A binder for this site on a bacterial Hcy-binding domain-containing protein faces a mixed chemical problem. Small and aliphatic side chains on helices and loops lie beside charged groups and exposed backbone, so covering the nonpolar surface also means accommodating its polar neighbors. The binder here is a nanobody, numbered sequentially like the target rather than by an antibody scheme. All structures, and all judgments of stronger, weaker or unchanged binding, are computed rather than measured.

Target sequence: MRIVCVETMIDLTEACCAVRGARRAARELGLAVEVMATLTYGPTPSGYRTAMGVDVPQTVAGLTRAGADVLGSNCGNGIEQMLPIAAAFRALTALPLLVQANAGLPVLEGGRAMFRQGPEDMARHVPSLALAGASIIGGCCGTGPAHIAALRRAVDAELGG

Starting nanobody, the first baseline: QVQLQESGGGLVQAGGSLRLSCAASGSTSGILFTDWDRQAPGKQRELVATILPNGYTSYADSVKGRFTISRDNAKNTVYLQMNSLKPEDTAVYYCNAYVARGYRRAEQYWGQGTQVTVSS

Backbone model:
């Protein structure tokens, strides 16, 4: 199985075009692929929206119509802030949900954004995120192999094995 | 497999109302959401209305305030209430549903369509 990720999107039309393009390419090449699509949300008074104003209901309907296999969110938020986003998706769809959080909130050092949450600190939120509705849990900005290993161990422990 | 059957179309005078029904049968527990689309002669098919599992609804701008999508879960039926109909609403109306099949991409299933004709 091959995987295509359309990530860090704020414009739903563009995300849907990318998903449809991936589906078309897979068909033309005779490849079985799983297409995952994630958007970056921020909180607003009326709920979570991308910088282009796209909300979770629009995302669910649009990406599903476009042929995405997995929906969700990445970047923009640490793992704690992803809980309500995962719940909002799960309330609207039974499709698998991918959540790829940053390693904490950014801290500006020398003109660069630094993400300083450690692997075990991030991973301790896995049970809550899974209960909120996430199906696939990964990392975004500031995460590396140690973070992914800790997240994997937390997922395995949650499954009892 | 999911089967969808539309009904309720017909000829109506401008300003009138119709209610379309989309009855679902078969493996309906996998339905993720349902759309109504329409296609006028010589035009591309367009999305008219959407209903999601928690009751969230959305509409094309051309029908907002006039059309209402709703669902009766006990009957596995989605409705489109069309009020204040205009000749521009003349089209074949299709219901379609996106259905989960295990862990795979949702599949789309279409009804046969029902004709709505609005005379001036």
């Amino acid at each position: 199985m091959r995987i295509v990720c359309v990530e860090t999107m704020i414009d739903l039309t563009e995300a849907c075009c990318a998903v449809r393009g991936a589906r078309r390419a897979a068909r033309e090449l005779g490849l079985a692929v799983e297409v995952m699509a994630t958007l970056t949300y921020g909180p607003t008074p009326s709920g979570y929206r991308t910088a282009m104003g796209v909300d979770v209901p629009q995302t669910v309907a649009g990406l599903t119509r476009a042929g995405a296999d997995v929906l969700g969110s990445n970047c923009g938020n640490g793992i704690e802030q992803m809980l309500p986003i995962a719940a909002a998706f799960r309330a609207l769809t039974a499709l698998p949900l991918l959540v790829q959080a940053n390693a904490g909130l950014p801290v500006l050092e020398g003109g660069r954004a630094m993400f300083r949450q450690g692997p075990e600190d991030m991973a301790r939120h896995v049970p809550s995120l899974a209960l909120a509705g996430a199906s696939i849990i990964g990392g975004c900005c500031g995460t590396g192999p140690a973070h992914i290993a800790a997240l994997r161990r937390a997922v395995d422990a949650e499954l009892g094995g | 497999q999911v089967q969808l059957q539309e009904s309720g179309g017909g000829l109506v005078q401008a300003g009138g109302s119709l209610r379309l029904s989309c009855a679902a049968s078969g493996s309906t527990s996998g339905i993720l959401f349902t759309d109504w689309d329409r296609q006028a002669p010589g035009k591309q098919r367009e999305l008219v209305a959407t209903i999601l599992p928690n009751g969230y609804t959305s509409y094309a701008d051309s029908v907002k305030g006039r059309f209402t999508i709703s669902r009766d879960n006990a009957k596995n039926t989605v409705y489109l209430q069309m009020n204040s109909l205009k000749p521009e609403d003349t089209a074949v109306y299709y219901c379609n549903a996106y259905v989960a099949r295990g862990y795979r991409r949702a599949e789309q299933y279409w009804g046969q369509g029902t004709q709505v004709t609005v005379s001036s």

The first variant carries Y98S in CDR3, where the tyrosine rests against the target's helical T64 and R65. Predicted affinity falls sharply, and the mutation is discarded. No reliable bound arrangement emerges, probably because serine is too small to replace the ring's packing surface.

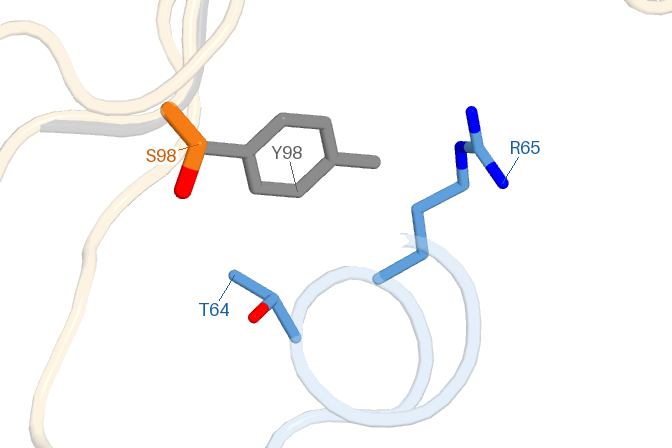
Y98S laid onto the baseline pose, with the old side chain gray, the new one orange and target residues T64 and R65 blue. Each close-up shows one of several predicted models, with close polar atoms joined by dashes; some don't hold up in repeat predictions, and the text doesn't count them.

R105G removes a CDR3 arginine that touches target R23, G67 and D69, with a backbone hydrogen bond to D69. Computed binding goes up, making this the baseline. Glycine bonds to D69 backbone to backbone, while binder R104 gains a salt bridge with target E34. Relief of repulsion between the old arginine and the nearby, similarly positive R23 is a plausible contributor.

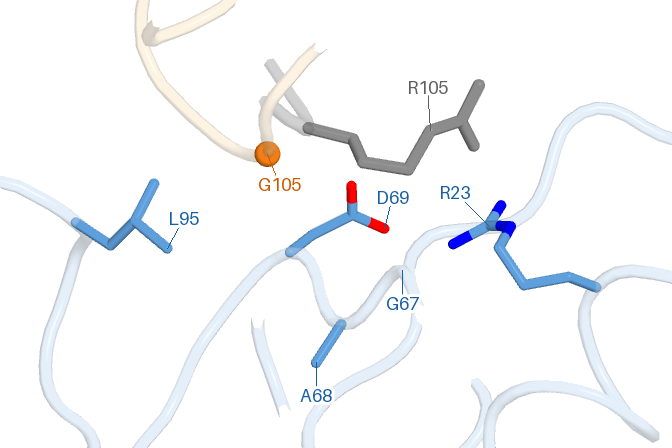
R105G beside target R23, G67 and D69.

In CDR1, L32I alters a leucine that contacts the target's loop residues A94 and L95. The variant is expected to be a much weaker binder, so leucine stays. Isoleucine meets T93 and L95 instead, binder P53 leaves target L92, and binder R104 loses E34. Moving the branch closer to the backbone may disturb the fit well beyond this position.

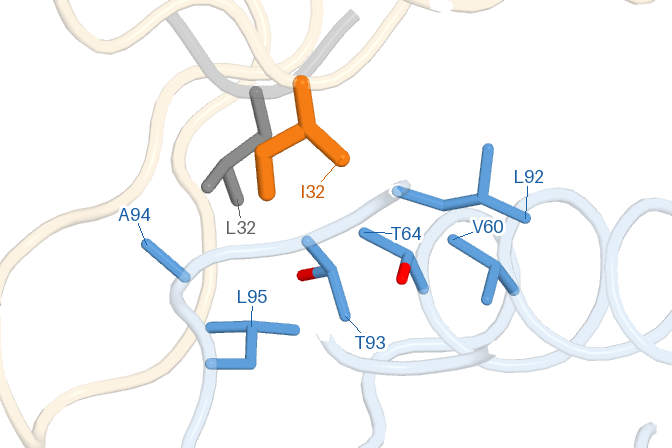
L32I with target T93, A94 and L95.

Y56M replaces the CDR2 tyrosine lying against target P57. It is predicted to weaken binding greatly and is dropped. The complex cannot be modelled with confidence, suggesting that a flexible chain substitutes poorly for a flat ring against proline.

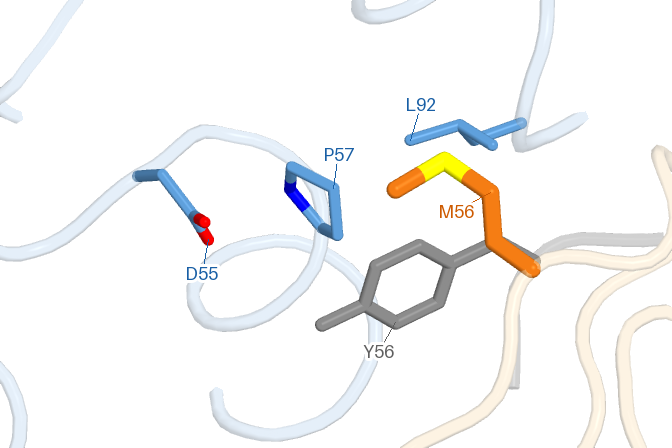
Y56M near target D55, P57 and L92.

F33L changes the CDR1 residue covering A61, T64 and R65 on a target helix. Predicted affinity rises, and the mutation joins the baseline. Leucine keeps those partners, but the pose shifts. Binder L32 reaches target T64, binder Y56 reaches L92, and binder Y103 gains a backbone hydrogen bond to R23. Meanwhile, target A94, R65 and P57 lose contact with binder L32, L47 and L52, respectively. The smaller side chain may let the whole nanobody settle more favorably.

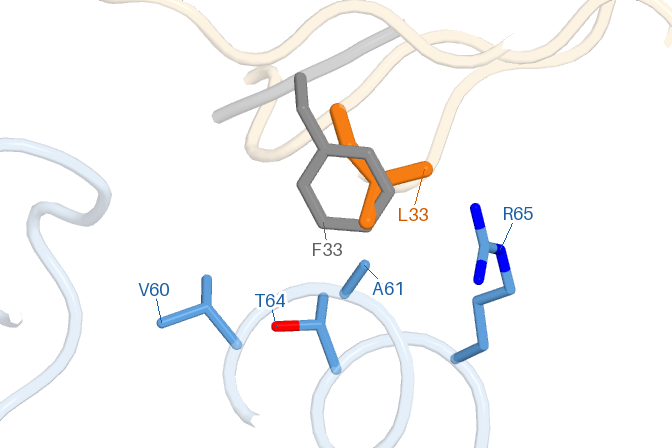
F33L against target A61, T64 and R65.

R104E reverses the charge of a CDR3 residue that now only grazes target R23 and D69. Computed binding is essentially unchanged, and the baseline keeps arginine. The glutamate residue makes a backbone hydrogen bond to D69, while binder Y103 loses its bond to R23, changes that may offset each other.

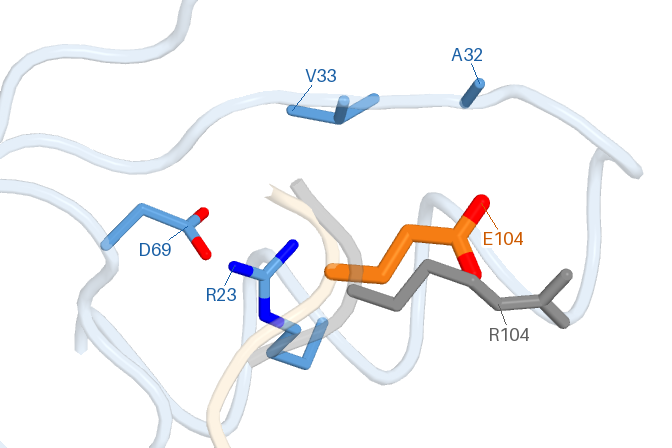
R104E near target R23, V33 and D69.

In CDR2, L52I swaps a leucine touching target L92 for its isomer. Predicted affinity falls, and the swap is rejected. Isoleucine still reaches L92, but binder N54 and Y56 no longer do. The shape of leucine apparently helps its neighbors gather around this hydrophobic residue.

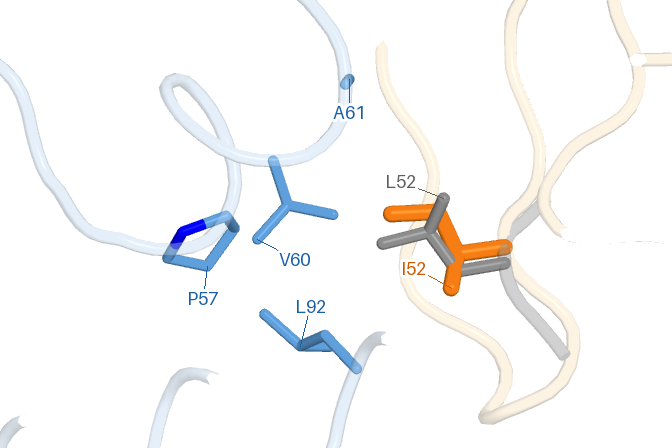
L52I with target P57, V60 and L92.

The next variant pairs Y98N with G105R in CDR3. In the baseline, the tyrosine leans on target R65 and the glycine backbone bonds to D69. Computed binding goes down steeply, and neither mutation is kept. In a shifted pose, N98 contacts target T64 and R105 scarcely reaches D69. Target R65 gains a salt bridge with binder D37 but loses its hydrogen bond with T50, and binder Y103 loses its bond to R23. Both the missing ring and the restored charge could contribute, but their effects cannot be separated.

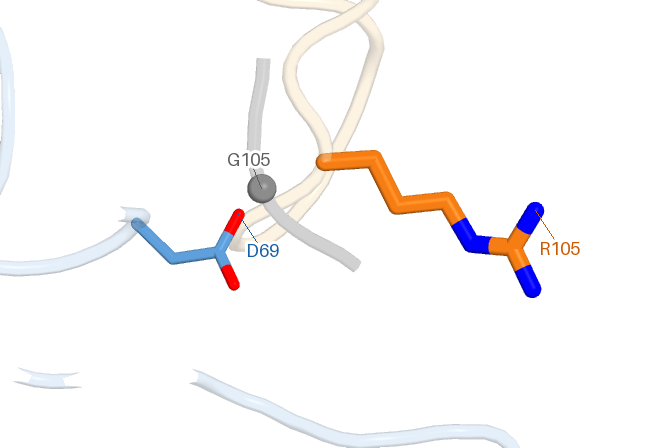
G105R beside target D69, with the old binder laid onto the new pose.

Y56W enlarges the CDR2 ring that now contacts target P57 and L92. Predicted affinity holds about level, so tyrosine remains. Tryptophan retains P57 but not L92, and binder N54 loses a hydrogen bond to the backbone of target A91. Set against the methionine result, this suggests that an aromatic face matters here.

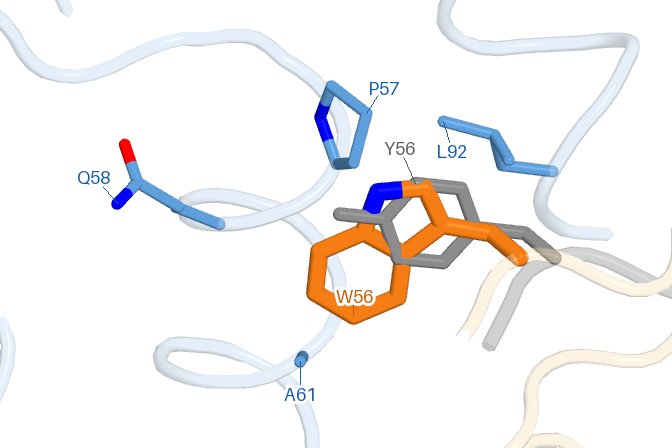
Y56W with target P57, Q58 and L92.

T50Q lengthens a CDR2 side chain that hydrogen bonds to target R65. A weaker binder is expected, and the baseline stands. Glutamine instead touches target A61 and bonds to its backbone. The pose moves, bringing binder D37 and L47 to R65 but parting binder N54 from A91. Short threonine seems to supply a polar group at a more suitable distance.

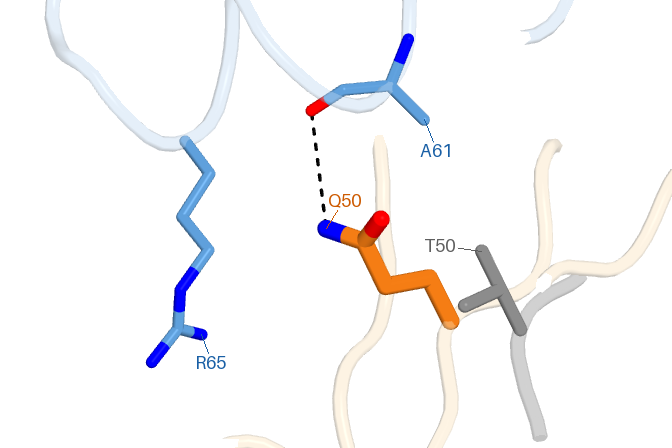
T50Q near target A61 and R65.

P53K in CDR2 and A106P in CDR3 arrive together. The original proline only brushes target L92, and the alanine is similarly distant from T64 and G67. The pair is predicted to strengthen binding, and both enter the baseline. K53 lies along target L92, T93 and A94, P106 sits against T64 and G67, and binder Y98 regains T64. Binder N54 gives up its hydrogen bond to A91 and its contact with L92. Closer packing at two loose spots is a likely explanation, although neither mutation can be credited alone.

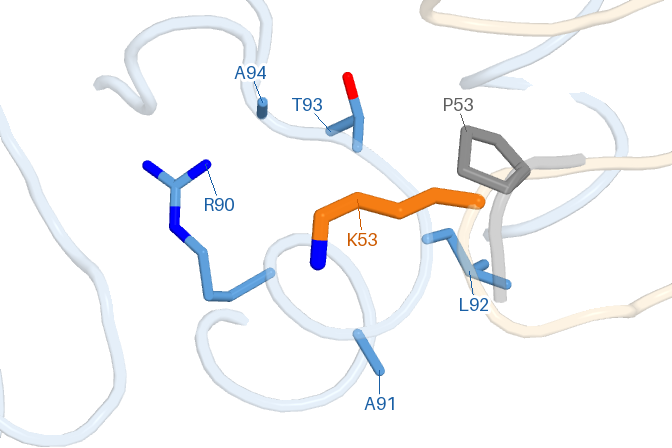
P53K alongside target L92, T93 and A94.

Another double variant combines Y56F, at the ring contacting target P57 and L92, with G105T, at the backbone bonded to D69. Predicted affinity drops far below the baseline, and both are set aside. No dependable pose is available to interpret. The cause could be the lost hydroxyl, a branched residue replacing glycine, or both.

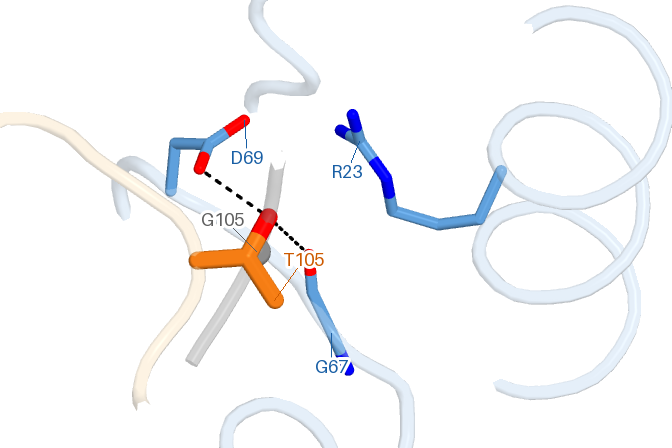
G105T near target R23, G67 and D69.

N54L makes a polar CDR2 residue, resting on target A91, hydrophobic. Computed binding goes down markedly, so asparagine is retained. Leucine touches both A91 and L92, but binder K53 loses L92 and T93, and binder Y98 loses T64. The new side chain may compete with its neighbor for the same surface.

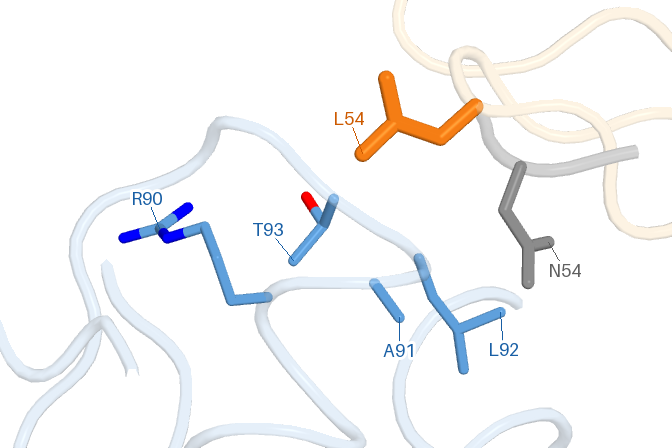
N54L beside target A91, L92 and T93.

Y103W changes a CDR3 residue that contacts target M1, A32 and E34 and makes backbone hydrogen bonds with R23, V33 and D69. The variant is expected to bind about as well as the baseline and is not adopted. Tryptophan keeps only A32 and the bond to R23, while binder N54 regains its bond to the A91 backbone. These contacts do not readily explain why so little changes.

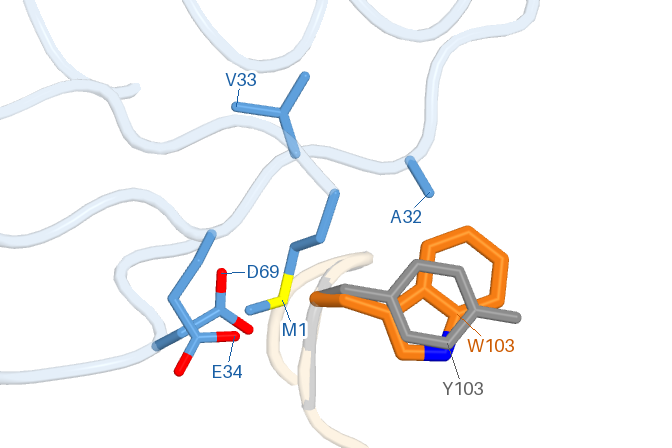
Y103W with target M1, A32, V33 and E34.

G105L adds a bulky side chain where the CDR3 backbone bonds to target D69. This is predicted to weaken binding severely, and glycine stays. The nanobody finds no convincing placement. A close backbone approach may be easiest with glycine, with branched, nonpolar leucine harder to accommodate than the original flexible arginine.

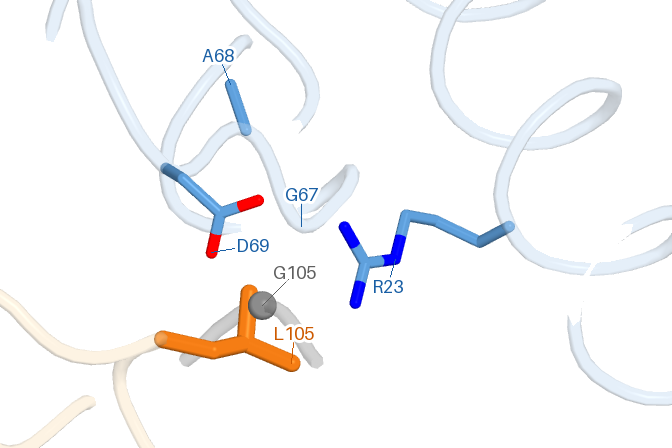
G105L near target R23, G67 and D69.

Y56L puts an aliphatic side chain in place of the CDR2 ring against target P57 and L92. Predicted affinity falls a long way, leaving the baseline as it is. Leucine touches the same partners and binder N54 even gains L92, so the contacts alone do not explain the loss. The result does fit a preference for an aromatic ring.

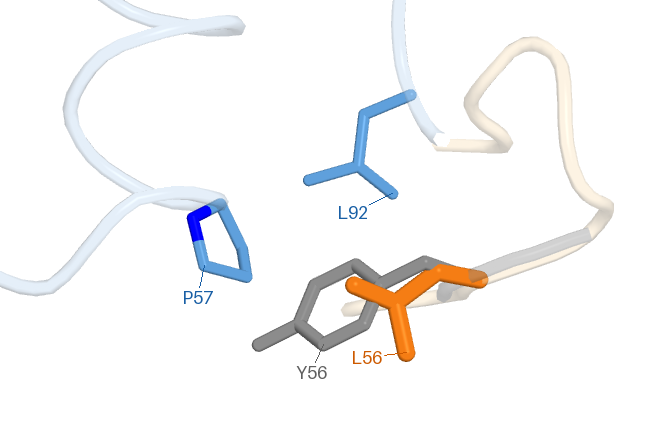
Y56L against target P57 and L92.

P106R replaces the CDR3 proline seated on target T64 and G67. The variant is expected to be a far weaker binder and is not carried forward. Arginine keeps those contacts, reaches L95 and hydrogen bonds to the backbone of T64 and A68. Despite further gains by binder L52 and N54, binder K53 comes away from target L92, T93 and A94. Losing that packing, and perhaps proline's rigidity, may outweigh the new bonds.

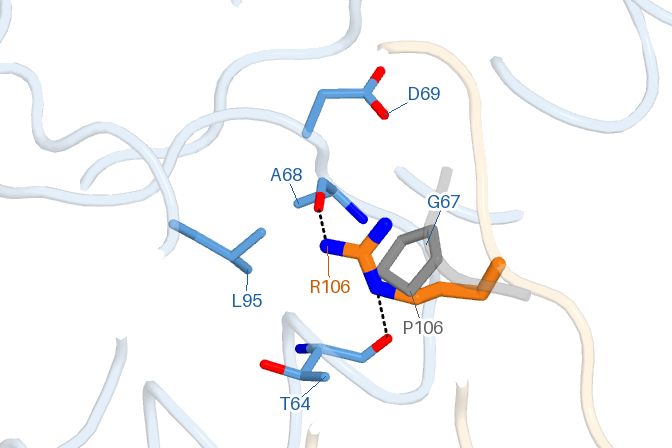
P106R with target T64, G67, A68 and L95.

The best design overall combines F33L, P53K, R105G and A106P. It is predicted to bind far more strongly than the starting nanobody, and its interface is modelled with confidence.

Final sequence: QVQLQESGGGLVQAGGSLRLSCAASGSTSGILLTDWDRQAPGKQRELVATILKNGYTSYADSVKGRFTISRDNAKNTVYLQMNSLKPEDTAVYYCNAYVARGYRGPEQYWGQGTQVTVSS

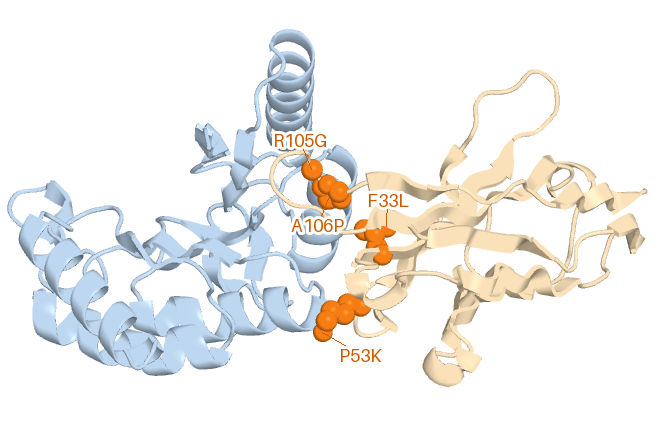
The whole final complex, with the target pale blue, the binder pale orange and side chains that differ from the start as orange spheres.

On the target helix bearing A61, T64 and R65, the predictions favor leucine at binder position 33 and tyrosine at 98, with R65 held by a salt bridge from D35 and a hydrogen bond from the short T50. Across target P57 and A91 to L95, they favor leucine over isoleucine at binder positions 32 and 52, asparagine over leucine at 54, and tyrosine or tryptophan at 56. Lysine at 53 and proline at 106 are favored as a pair. Near target R23 and D69, CDR3 works largely through backbone hydrogen bonds, preferring glycine at 105 while tolerating tryptophan at 103 or glutamate at 104.

The predictions argue against removing the rings at 56 and 98, adding bulk or positive charge at 105, and introducing longer or larger side chains at 50, 54 and 106, where new contacts come at the expense of packing elsewhere.